# A nanobody against a bacterial DUF4240 domain-containing protein

The nanobody covers a largely acidic surface of its target, a bacterial DUF4240 domain-containing protein. Helices present aspartates among tyrosines and a methionine, while neighboring loops offer glutamates, a tryptophan and exposed backbone around a pair of glycines. All structures and binding effects here are computed rather than measured, and they may be mistaken.

Target sequence: MKKVSSLLTQDQFWGIIDNSDKGSKLEELLEKLSEDELFGYDYWWNYFHKKSYNQSLWAVAYVVLGGCSDDGFDYFRYWLLTRGKAVFTSAMENADTLCDEFDLLTEDEYPESEEVAYLVMDVFENKLGKDFDDAEIEAESRIEFEEVSMPKIDFEWNEDDEDSIKKVCPNTFAKWWNNDKF

Starting nanobody: QVQLQESGGGLVQPGSSLRLSCAASGFYFKFHSMHWVRQAPGKGPEWVSIIRKDDGSTNYATSVKGRFSISRDNPSKTLYLQMNSLRPEDSAVYYCARAYGPFIDRRTGELRIAYRGQGTQVTVSS

Predicted structure:
């Protein structure tokens, strides 16, 4: 039985993201994938989204957005994925590297997106004429759908302690804390 | 286009129950955490409840915990709020929200909500 993670490689996943023009062409690229490749894409999308669940990225989102709930942090990380492998990987190692990425957004663009996470399901259903959940259940006879665990967060910052946030992301804090662009 | 339509409000006596509904369209309802928010005349908005997309878990503001129950029916794209043991202080316009998560923006002091309906009025008086 094939593992869902073998249906598309990490390099293929990031190739799709990196060629999507920061997500704007993502639907078009996903339409070219087979059923099994769409399952593989969904796996890696959720894998990287879960792995980016960390306190440093949350501090950056909090600073830039003027606050950031659990749901808001989900949408921030969906947006982050669309920035591509290089930006995502750098931010995972040091969240403060995102400081200049926010300048690339126009006044009506926000570093948060929920609908981009559901494109794979929409494409799947439109392309294949099958309900995504039903197809996943049916495929369990031939595909092992691996689970991905969420990292646990041990916060170094507190929203009531401005200096604690600044320590996590000093450049982002300096530039964005008093900036109401978003 | 995201559309949310609340209904089920009304004028009731203290201790009564009401069930609010919110009809959703224009988005993949089952993949969104949904919220109820309320605003009384002359007061700021108040977050009331969430039902999460991932596991259906719920949470409530302290002021309504134990009296209100949030639920959803994904096939009909409908969100519900069952309000029991209503009190005069529950009087407000109630909004369902599809959101980036309601929170107080530290820069403006305002409750940030990305999408909400036009609301339904609940009035609790004798």
């Amino acid at each position: 039985m094939k593992k869902v993670s073998s249906l598309l490689t990490q390099d293929q996943f990031w190739g799709i993201i990196d060629n999507s023009d920061k997500g704007s062409k993502l639907e078009e690229l996903l339409e070219k994938l087979s059923e099994d490749e769409l399952f593989g894409y969904d796996y890696w999308w959720n894998y990287f989204h879960k792995k980016s669940y960390n306190q440093s990225l949350w501090a950056v989102a909090y600073v830039v957005l003027g606050g950031c709930s659990d749901d808001g942090f989900d949408y921030f990380r969906y947006w982050l994925l669309t920035r591509g492998k290089a930006v995502f990987t750098s931010a995972m190692e040091n969240a403060d590297t995102l400081c200049d990425e926010f300048d690339l957004l126009t006044e009506d663009e926000y570093p948060e997106s929920e609908e981009v996470a559901y494109l794979v399901m929409d494409v799947f259903e439109n392309k294949l004429g099958k309900d995504f959940d039903d197809a996943e259940i049916e495929a369990e006879s031939r595909i092992e759908f691996e689970e991905v665990s969420m990292p646990k967060i041990d916060f170094e910052w507190n929203e009531d302690d401005e200096d604690s946030i600044k320590k996590v992301c000093p450049n982002t804090f300096a530039k964005w804390w008093n900036n109401d662009k978003f | 286009q995201v559309q949310l339509q609340e209904s089920g409000g009304g004028l009731v006596q203290p201790g009564s129950s009401l069930r609010l509904s919110c009809a959703a369209s224009g988005f993949y309802f089952k993949f969104h955490s949904m919220h109820w928010v309320r605003q009384a005349p002359g007061k700021g908005p108040e977050w009331v409840s969430i039902i999460r997309k991932d596991d259906g878990s719920t949470n409530y503001a302290t002021s309504v915990k134990g009296r209100f129950s949030i639920s959803r029916d994904n096939p009909s794209k409908t969100l519900y709020l069952q309000m029991n043991s209503l009190r005069p202080e529950d009087s407000a316009v109630y909004y369902c929200a599809r959101a980036y998560g309601p929170f107080i923006d530290r820069r403006t002091g305002e409750l940030r909500i990305a999408y909400r309906g036009q609301g339904t009025q609940v009035t609790v008086s004798s």

Residues are numbered sequentially along each chain, with no antibody numbering scheme. Each design is built on and compared with the best one so far, called the template.

## CDR3 and its CDR1 neighbors

Design 1 is H32→V + Y100→S + D105→S. In the starting binder, H32 hydrogen-bonds to target E114 and lies against Y118. Binder Y100 rests on target Y75 and E112, with a backbone hydrogen bond to S69, and binder D105 grazes target L65 and G66. The calculation disfavors the combination. No reliable bound arrangement emerges, so the contacts cannot show which substitution is responsible.

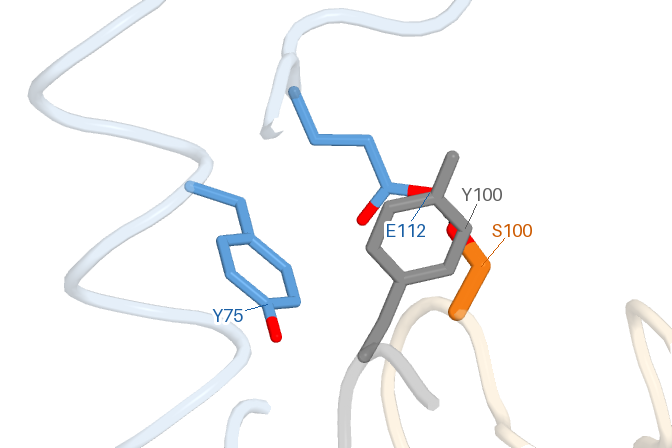
Y100→S beside target Y75 and E112, with the old side chain in gray, the new one in orange and target residues in blue. Dashes in these pictures mark polar contacts in a single prediction; the text follows the consensus of the predictions, so the two can differ.

Design 2 makes Y100→P + P102→V + R106→Y. Binder Y100 sits as before, and P102 has no lasting contact. Binder R106 lies on target G66 and W177 and hydrogen-bonds to the backbone of V63, G66 and W177. The result is a large predicted gain, and this becomes the template.

The new Y106 nestles against target Y62, V63, G66, W177 and N178, bonding to the backbone of V63, G66 and N178. Binder P100 keeps contact with target Y75, while V102 has no steady partner. Binder D105 and R107 settle onto target G66 and N178 respectively, though H32 loses its bond to target E114. The tyrosine ring may fill this site better than a flexible arginine, and proline may stiffen CDR3, but their contributions are not separated here.

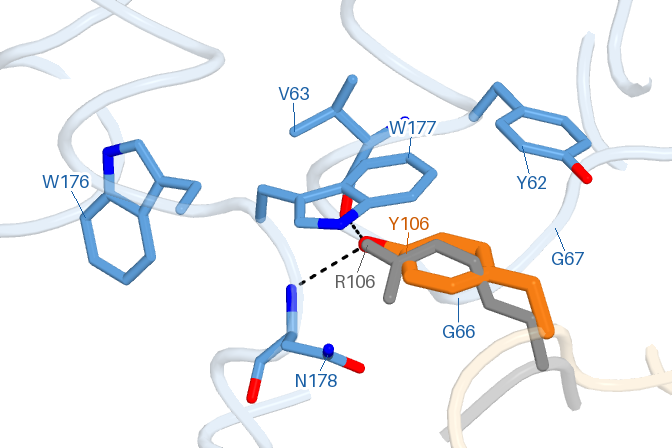
R106→Y among target Y62, V63, G66, W177 and N178.

Design 3 combines S33→Y + F103→G + R112→F. Binder S33 hydrogen-bonds to target D71, binder F103 covers target G67, and binder R112 bonds to the backbone of target L65. It is strongly disfavored by the calculation and yields no dependable complex. Crowding at position 33, removal of the F103 ring and loss of the arginine's hydrogen bond are all plausible causes.

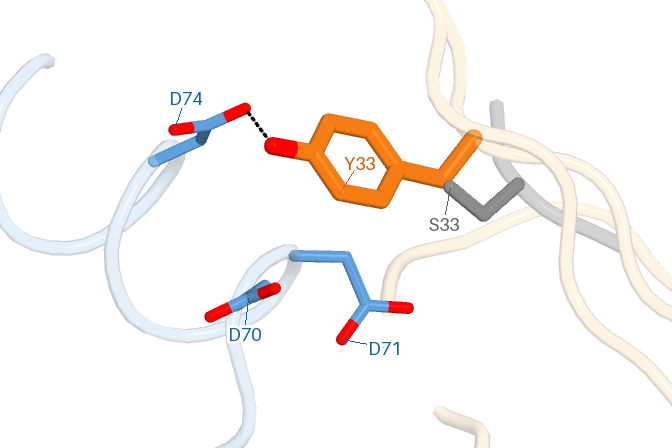
S33→Y near target D70, D71 and D74.

## CDR1 and the acidic center

Design 4 carries only H32→N. The template's histidine hydrogen-bonds to target Y75 and Y118 and leans on Y75 and E114. A predicted loss follows. The asparagine bonds to target E115 instead, which suggests that, in this template, a small amide does not replace the ring's fit against the tyrosines.

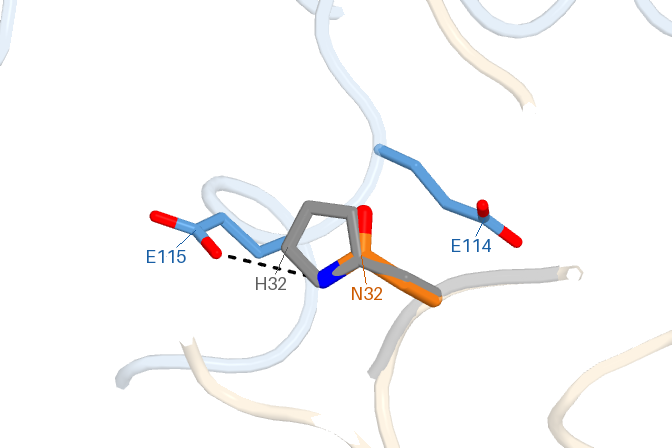
H32→N with target E114 and E115, the old binder superimposed on the new pose.

Design 5 is K30→H + S33→E + R98→W. Binder K30 and R98 form salt bridges with target D133 and E114 respectively, and S33 bonds to target D71. The calculation disfavors this set. Both salt bridges vanish, W98 only brushes target Y75 and E114, and E33 presses a negative charge against target D71. Binder H32 regains its bond to target E114, but poorer charge matching probably outweighs it.

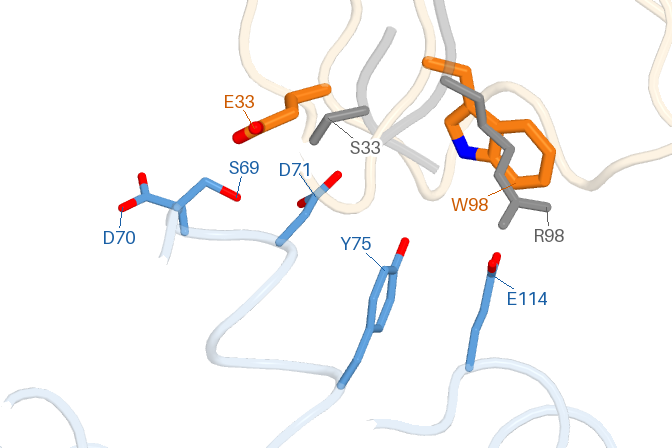
S33→E + R98→W near target D70, D71, Y75 and E114.

## The outer helices and the C-terminal loop

Design 6 brings together H32→G + R107→N + R112→L. Binder H32 contacts target Y75, E114 and Y118. Binder R107 hydrogen-bonds to the target backbone at L65, N179 and F182, and binder R112 also reaches L65. The predicted loss is large, with no trustworthy placement of the nanobody. Long arginines suit backbone carbonyls, so losing their reach may matter, as may stripping the side chain from position 32.

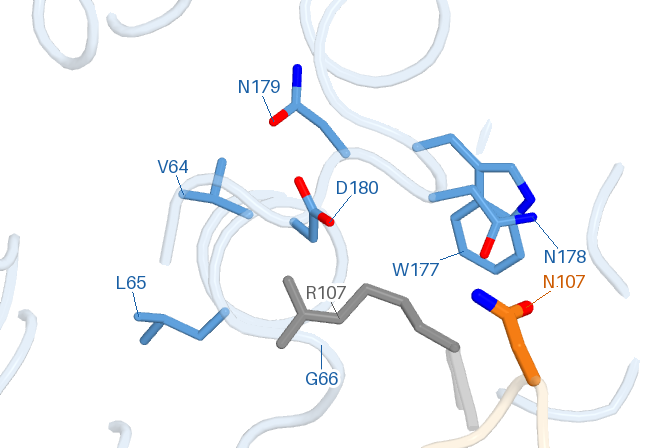
R107→N near target L65, G66, N178 and N179, the variant superimposed on the earlier design's pose.

Design 7 makes Y28→R in CDR1, where the tyrosine lies against target Y118 and D122 and hydrogen-bonds to D122. The prediction is essentially unchanged, and the template stays. R28 still rests on target Y118 and forms salt bridges with D122 and E125. Charge pairs must compete with water, which may be why they merely match the tyrosine.

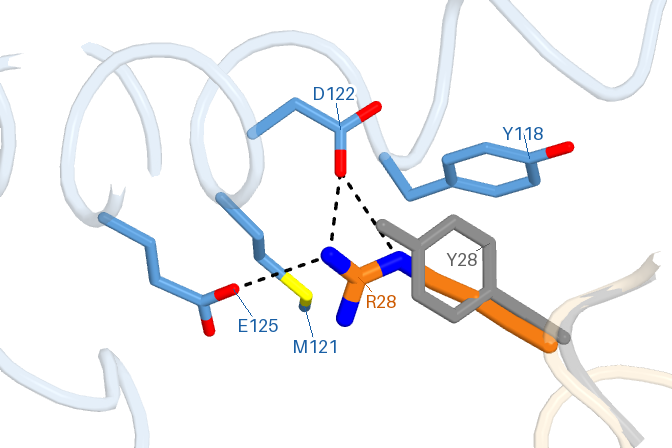
Y28→R beside target Y118, M121, D122 and E125.

Design 8 is F31→G + F103→T + R107→W. Binder F31 sits on target Y118 and M121, with a backbone bond to Y75. Binder F103 covers target G67, and R107 links target L65 to the C-terminal loop. The calculation strongly disfavors the design and finds no convincing way to seat it. The loss could reflect removal of the phenyl rings, tryptophan's inability to reproduce the arginine's hydrogen bonds, or both.

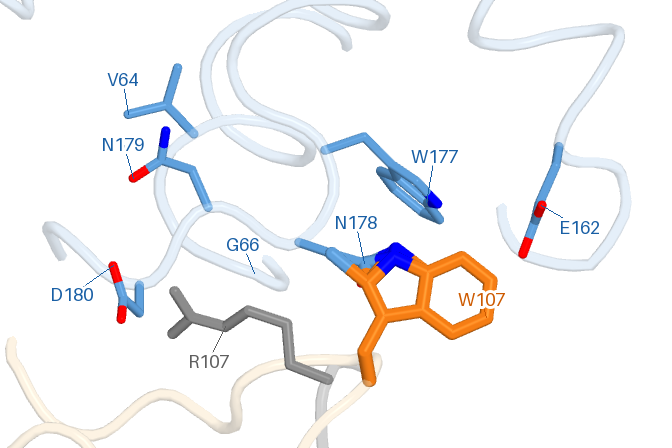
R107→W near target G66, W177, N178 and N179.

## The aspartates of CDR3 and CDR2

Design 9 tests D105→N, at a residue resting on target G66. This gives a large predicted loss, and the binding mode becomes uncertain. The contact with G66 does not explain so large an effect. Because the two side chains are similar in shape, the charge may be what matters, perhaps by organizing the arginine-rich CDR3.

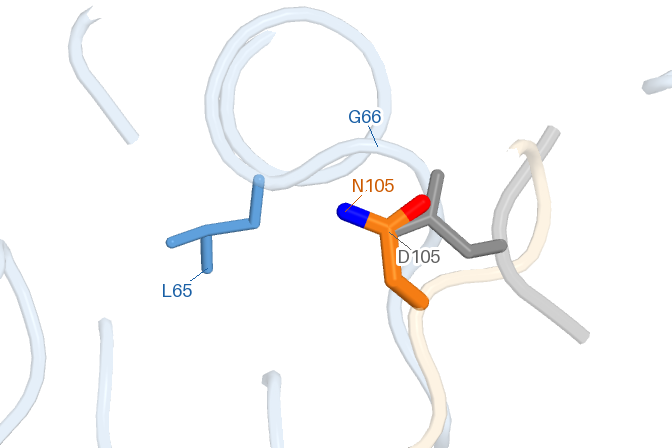
D105→N beside target L65 and G66.

In design 10, D54→P replaces a CDR2 aspartate close to the like-charged target D74. It is disfavored by the calculation. P54 skims target Y118, and the interface rearranges: binder S33, K53 and A99 gain contacts with target E114, Y118 and Y75 respectively. Meanwhile binder Y28 comes off target Y118, K30 loses its bridge to target D133, and H32 its bond to target Y75. Proline may shift the fit at a cost greater than the repulsion it removes.

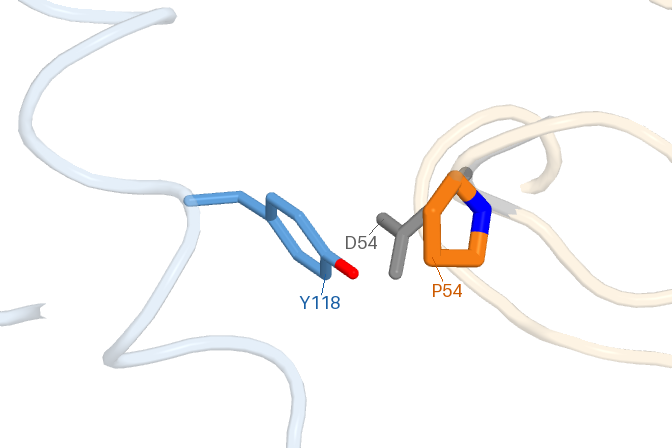
D54→P with target Y118, the old binder superimposed on the new pose.

## The tip of CDR3

Design 11 combines M34→L + V102→G + Y106→R. Binder M34 and V102 have no persistent target partner, whereas Y106 occupies the site around target Y62, V63 and W177. A large predicted loss results, without a well-defined complex. Arginine at 106 is compatible with a bound pose in the starting design, so a floppier loop from glycine or altered internal packing at 34 may add to the cost of removing the ring.

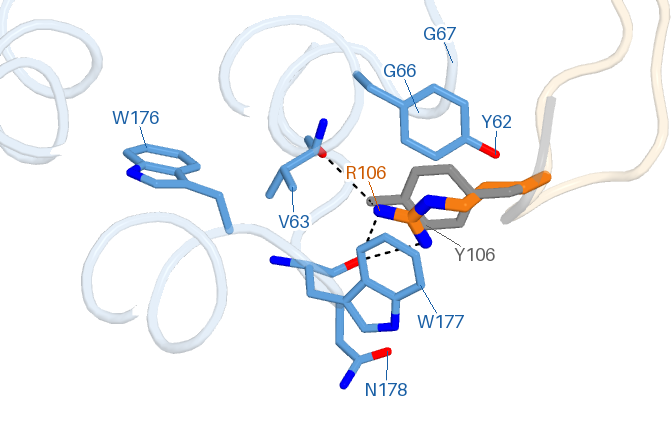
Y106→R among target Y62, V63, G66, W177 and N178.

Design 12 is I50→D + R98→N + Y106→V. Binder I50 lightly touches target D71, R98 pairs with target E114, and Y106 fills the site beside target W177. The calculation strongly disfavors it, and no pose is credible. Each substitution could contribute, by putting acid beside acid, removing a salt bridge or shrinking a broad aromatic contact.

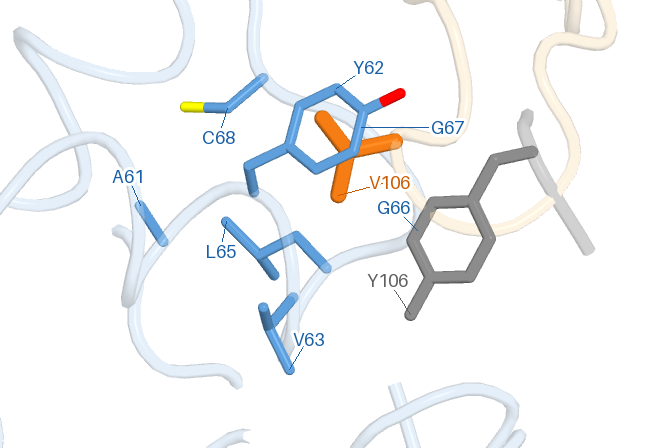
Y106→V near target Y62, V63, G66 and G67, the variant superimposed on the earlier design's pose.

## The base of CDR3

Design 13 introduces A99→H, where the alanine's methyl group meets target D71. The predicted loss is large. H99 keeps that contact and adds a hydrogen bond to target S69, but binder H32 loses its bond to target Y118. These modest changes do not fully explain the result, though space here may be too tight for a ring.

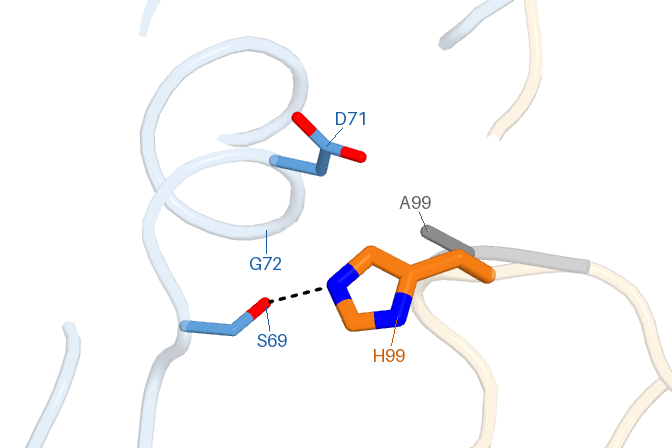
A99→H beside target S69, D71 and G72.

Design 14 makes H32→N + A99→G + I104→Y. Binder H32 contacts target Y75, E114 and Y118, binder A99 rests on target D71, and I104 grazes target G66. The calculation favors the combination, and all three substitutions enter the template.

N32 now hydrogen-bonds to target Y75 and E114. Binder G99 only skims target S69 and D71, and Y104 only skims target G66 and G67. Binder D54 is no longer close to target D74. Since H32→N alone is a predicted loss, its companions evidently matter. Glycine may make room for a better fit, but a role for Y104 cannot be excluded.

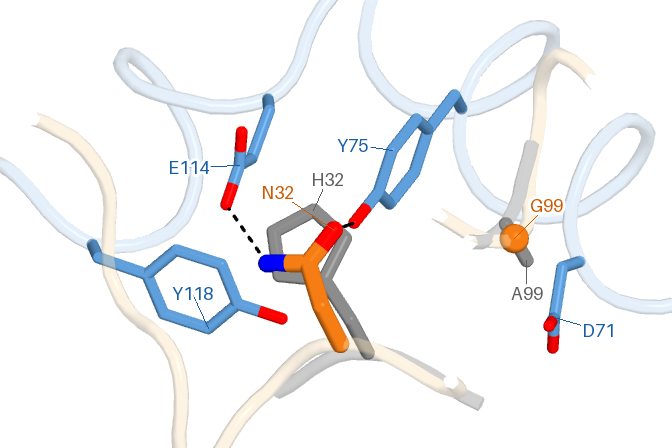
H32→N + A99→G near target D71, Y75, E114 and Y118.

Design 15 is A114→D, at a CDR3 position with no steady hold on the target. It brings a predicted gain and is carried forward. Binder D114 has no steady target partner either, so the contacts offer no explanation, although an effect on loop shape is possible.

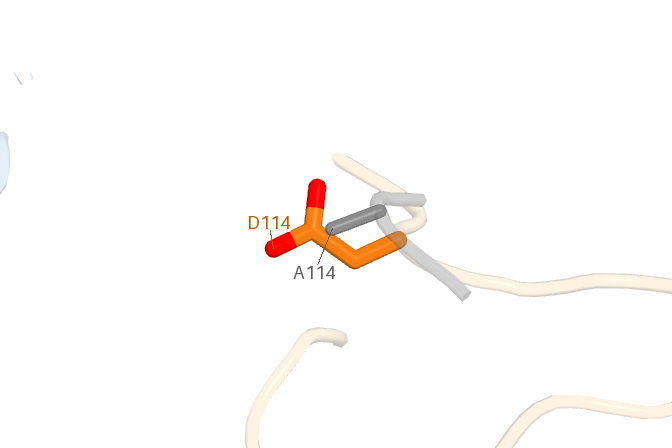
A114→D in the binder, with no target residue close enough to be drawn.

## CDR3 against the target's aromatic residues

Design 16 tests Y106→T. The tyrosine lies against target Y62, V63, G66, W177 and N178 and bonds to the backbone there. The substitution is strongly disfavored by the calculation. T106 retains target Y62, G66 and W177 but loses V63 and N178. Binder D105 and R107 also come off target G66, and R107 loses its bond to target L65. Threonine's hydroxyl is probably held too close to the main chain to span the site and support its neighbors.

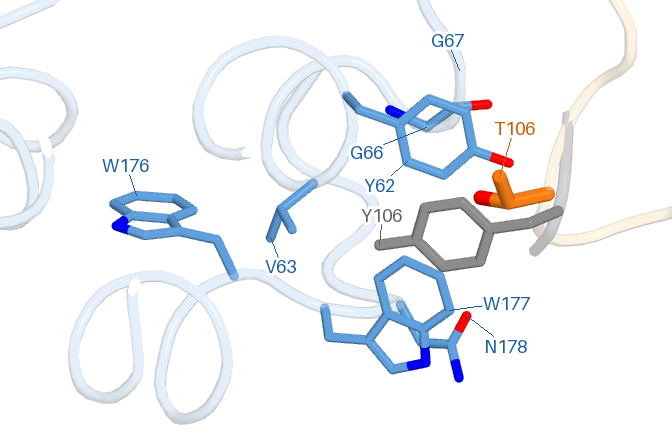
Y106→T among target Y62, V63, G66, W177 and N178.

Design 17 makes P100→R, replacing a proline that rests on target D71 and Y75. The calculation sees little difference, so proline stays. R100 keeps the contact with target Y75 and forms salt bridges with E112 and E114, while the backbone of binder G99 bonds to target S69. Binder Y28, however, loses its contacts with target E114, and the changes appear to cancel.

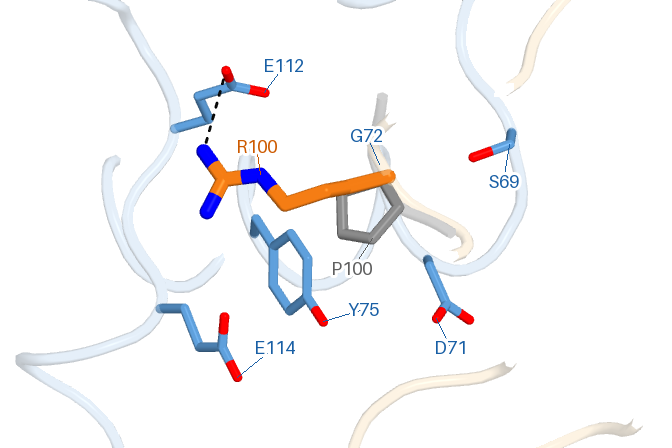
P100→R near target D71, Y75, E112 and E114.

## The whole interface

The best design is design 15, a large predicted gain over the start, with a confidently modelled interface. It carries H32→N + A99→G + Y100→P + P102→V + I104→Y + R106→Y + A114→D.

Final nanobody: QVQLQESGGGLVQPGSSLRLSCAASGFYFKFNSMHWVRQAPGKGPEWVSIIRKDDGSTNYATSVKGRFSISRDNPSKTLYLQMNSLRPEDSAVYYCARGPGVFYDYRTGELRIDYRGQGTQVTVSS

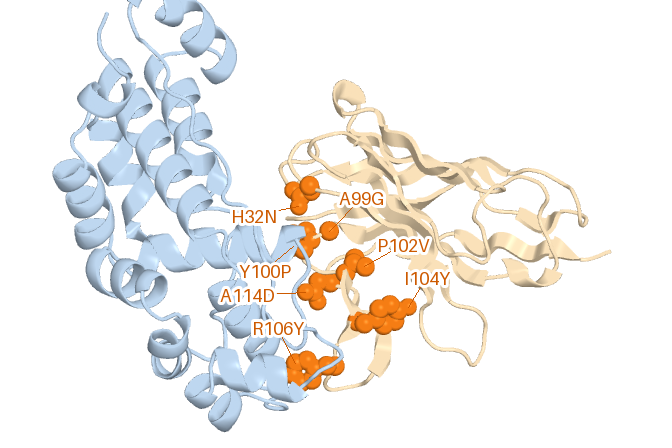
The final complex, with the target in pale blue, the binder in pale orange and side chains that differ from the start as orange spheres.

The predictions favor a CDR3 that covers the target's glycine pair and bonds to its exposed backbone. That means a tyrosine at binder 106 reaching target V63 and N178, and an aspartate at 105. Binder F103 and R107 supply an aromatic cover and a long hydrogen-bond donor, and F31 sits on target Y118 and M121, though none of these is tested alone.

Across the acidic surface, the favored design pairs binder K30 with target D133, R52 with D70, K53 with D71 and D74, and R98 with E114. Small polar side chains at binder 32 and 33 add hydrogen bonds, with N32 favored only alongside G99 and Y104. Binder position 28 accepts tyrosine or arginine, 100 accepts proline or arginine, and 114 prefers aspartate to alanine.

The predictions argue against a short side chain at binder 106, a neutral amide at 105, bulk at 99, proline at 54 and, less certainly, new acids facing target D71. Extra salt bridges alone bring no predicted gain at 28 or 100.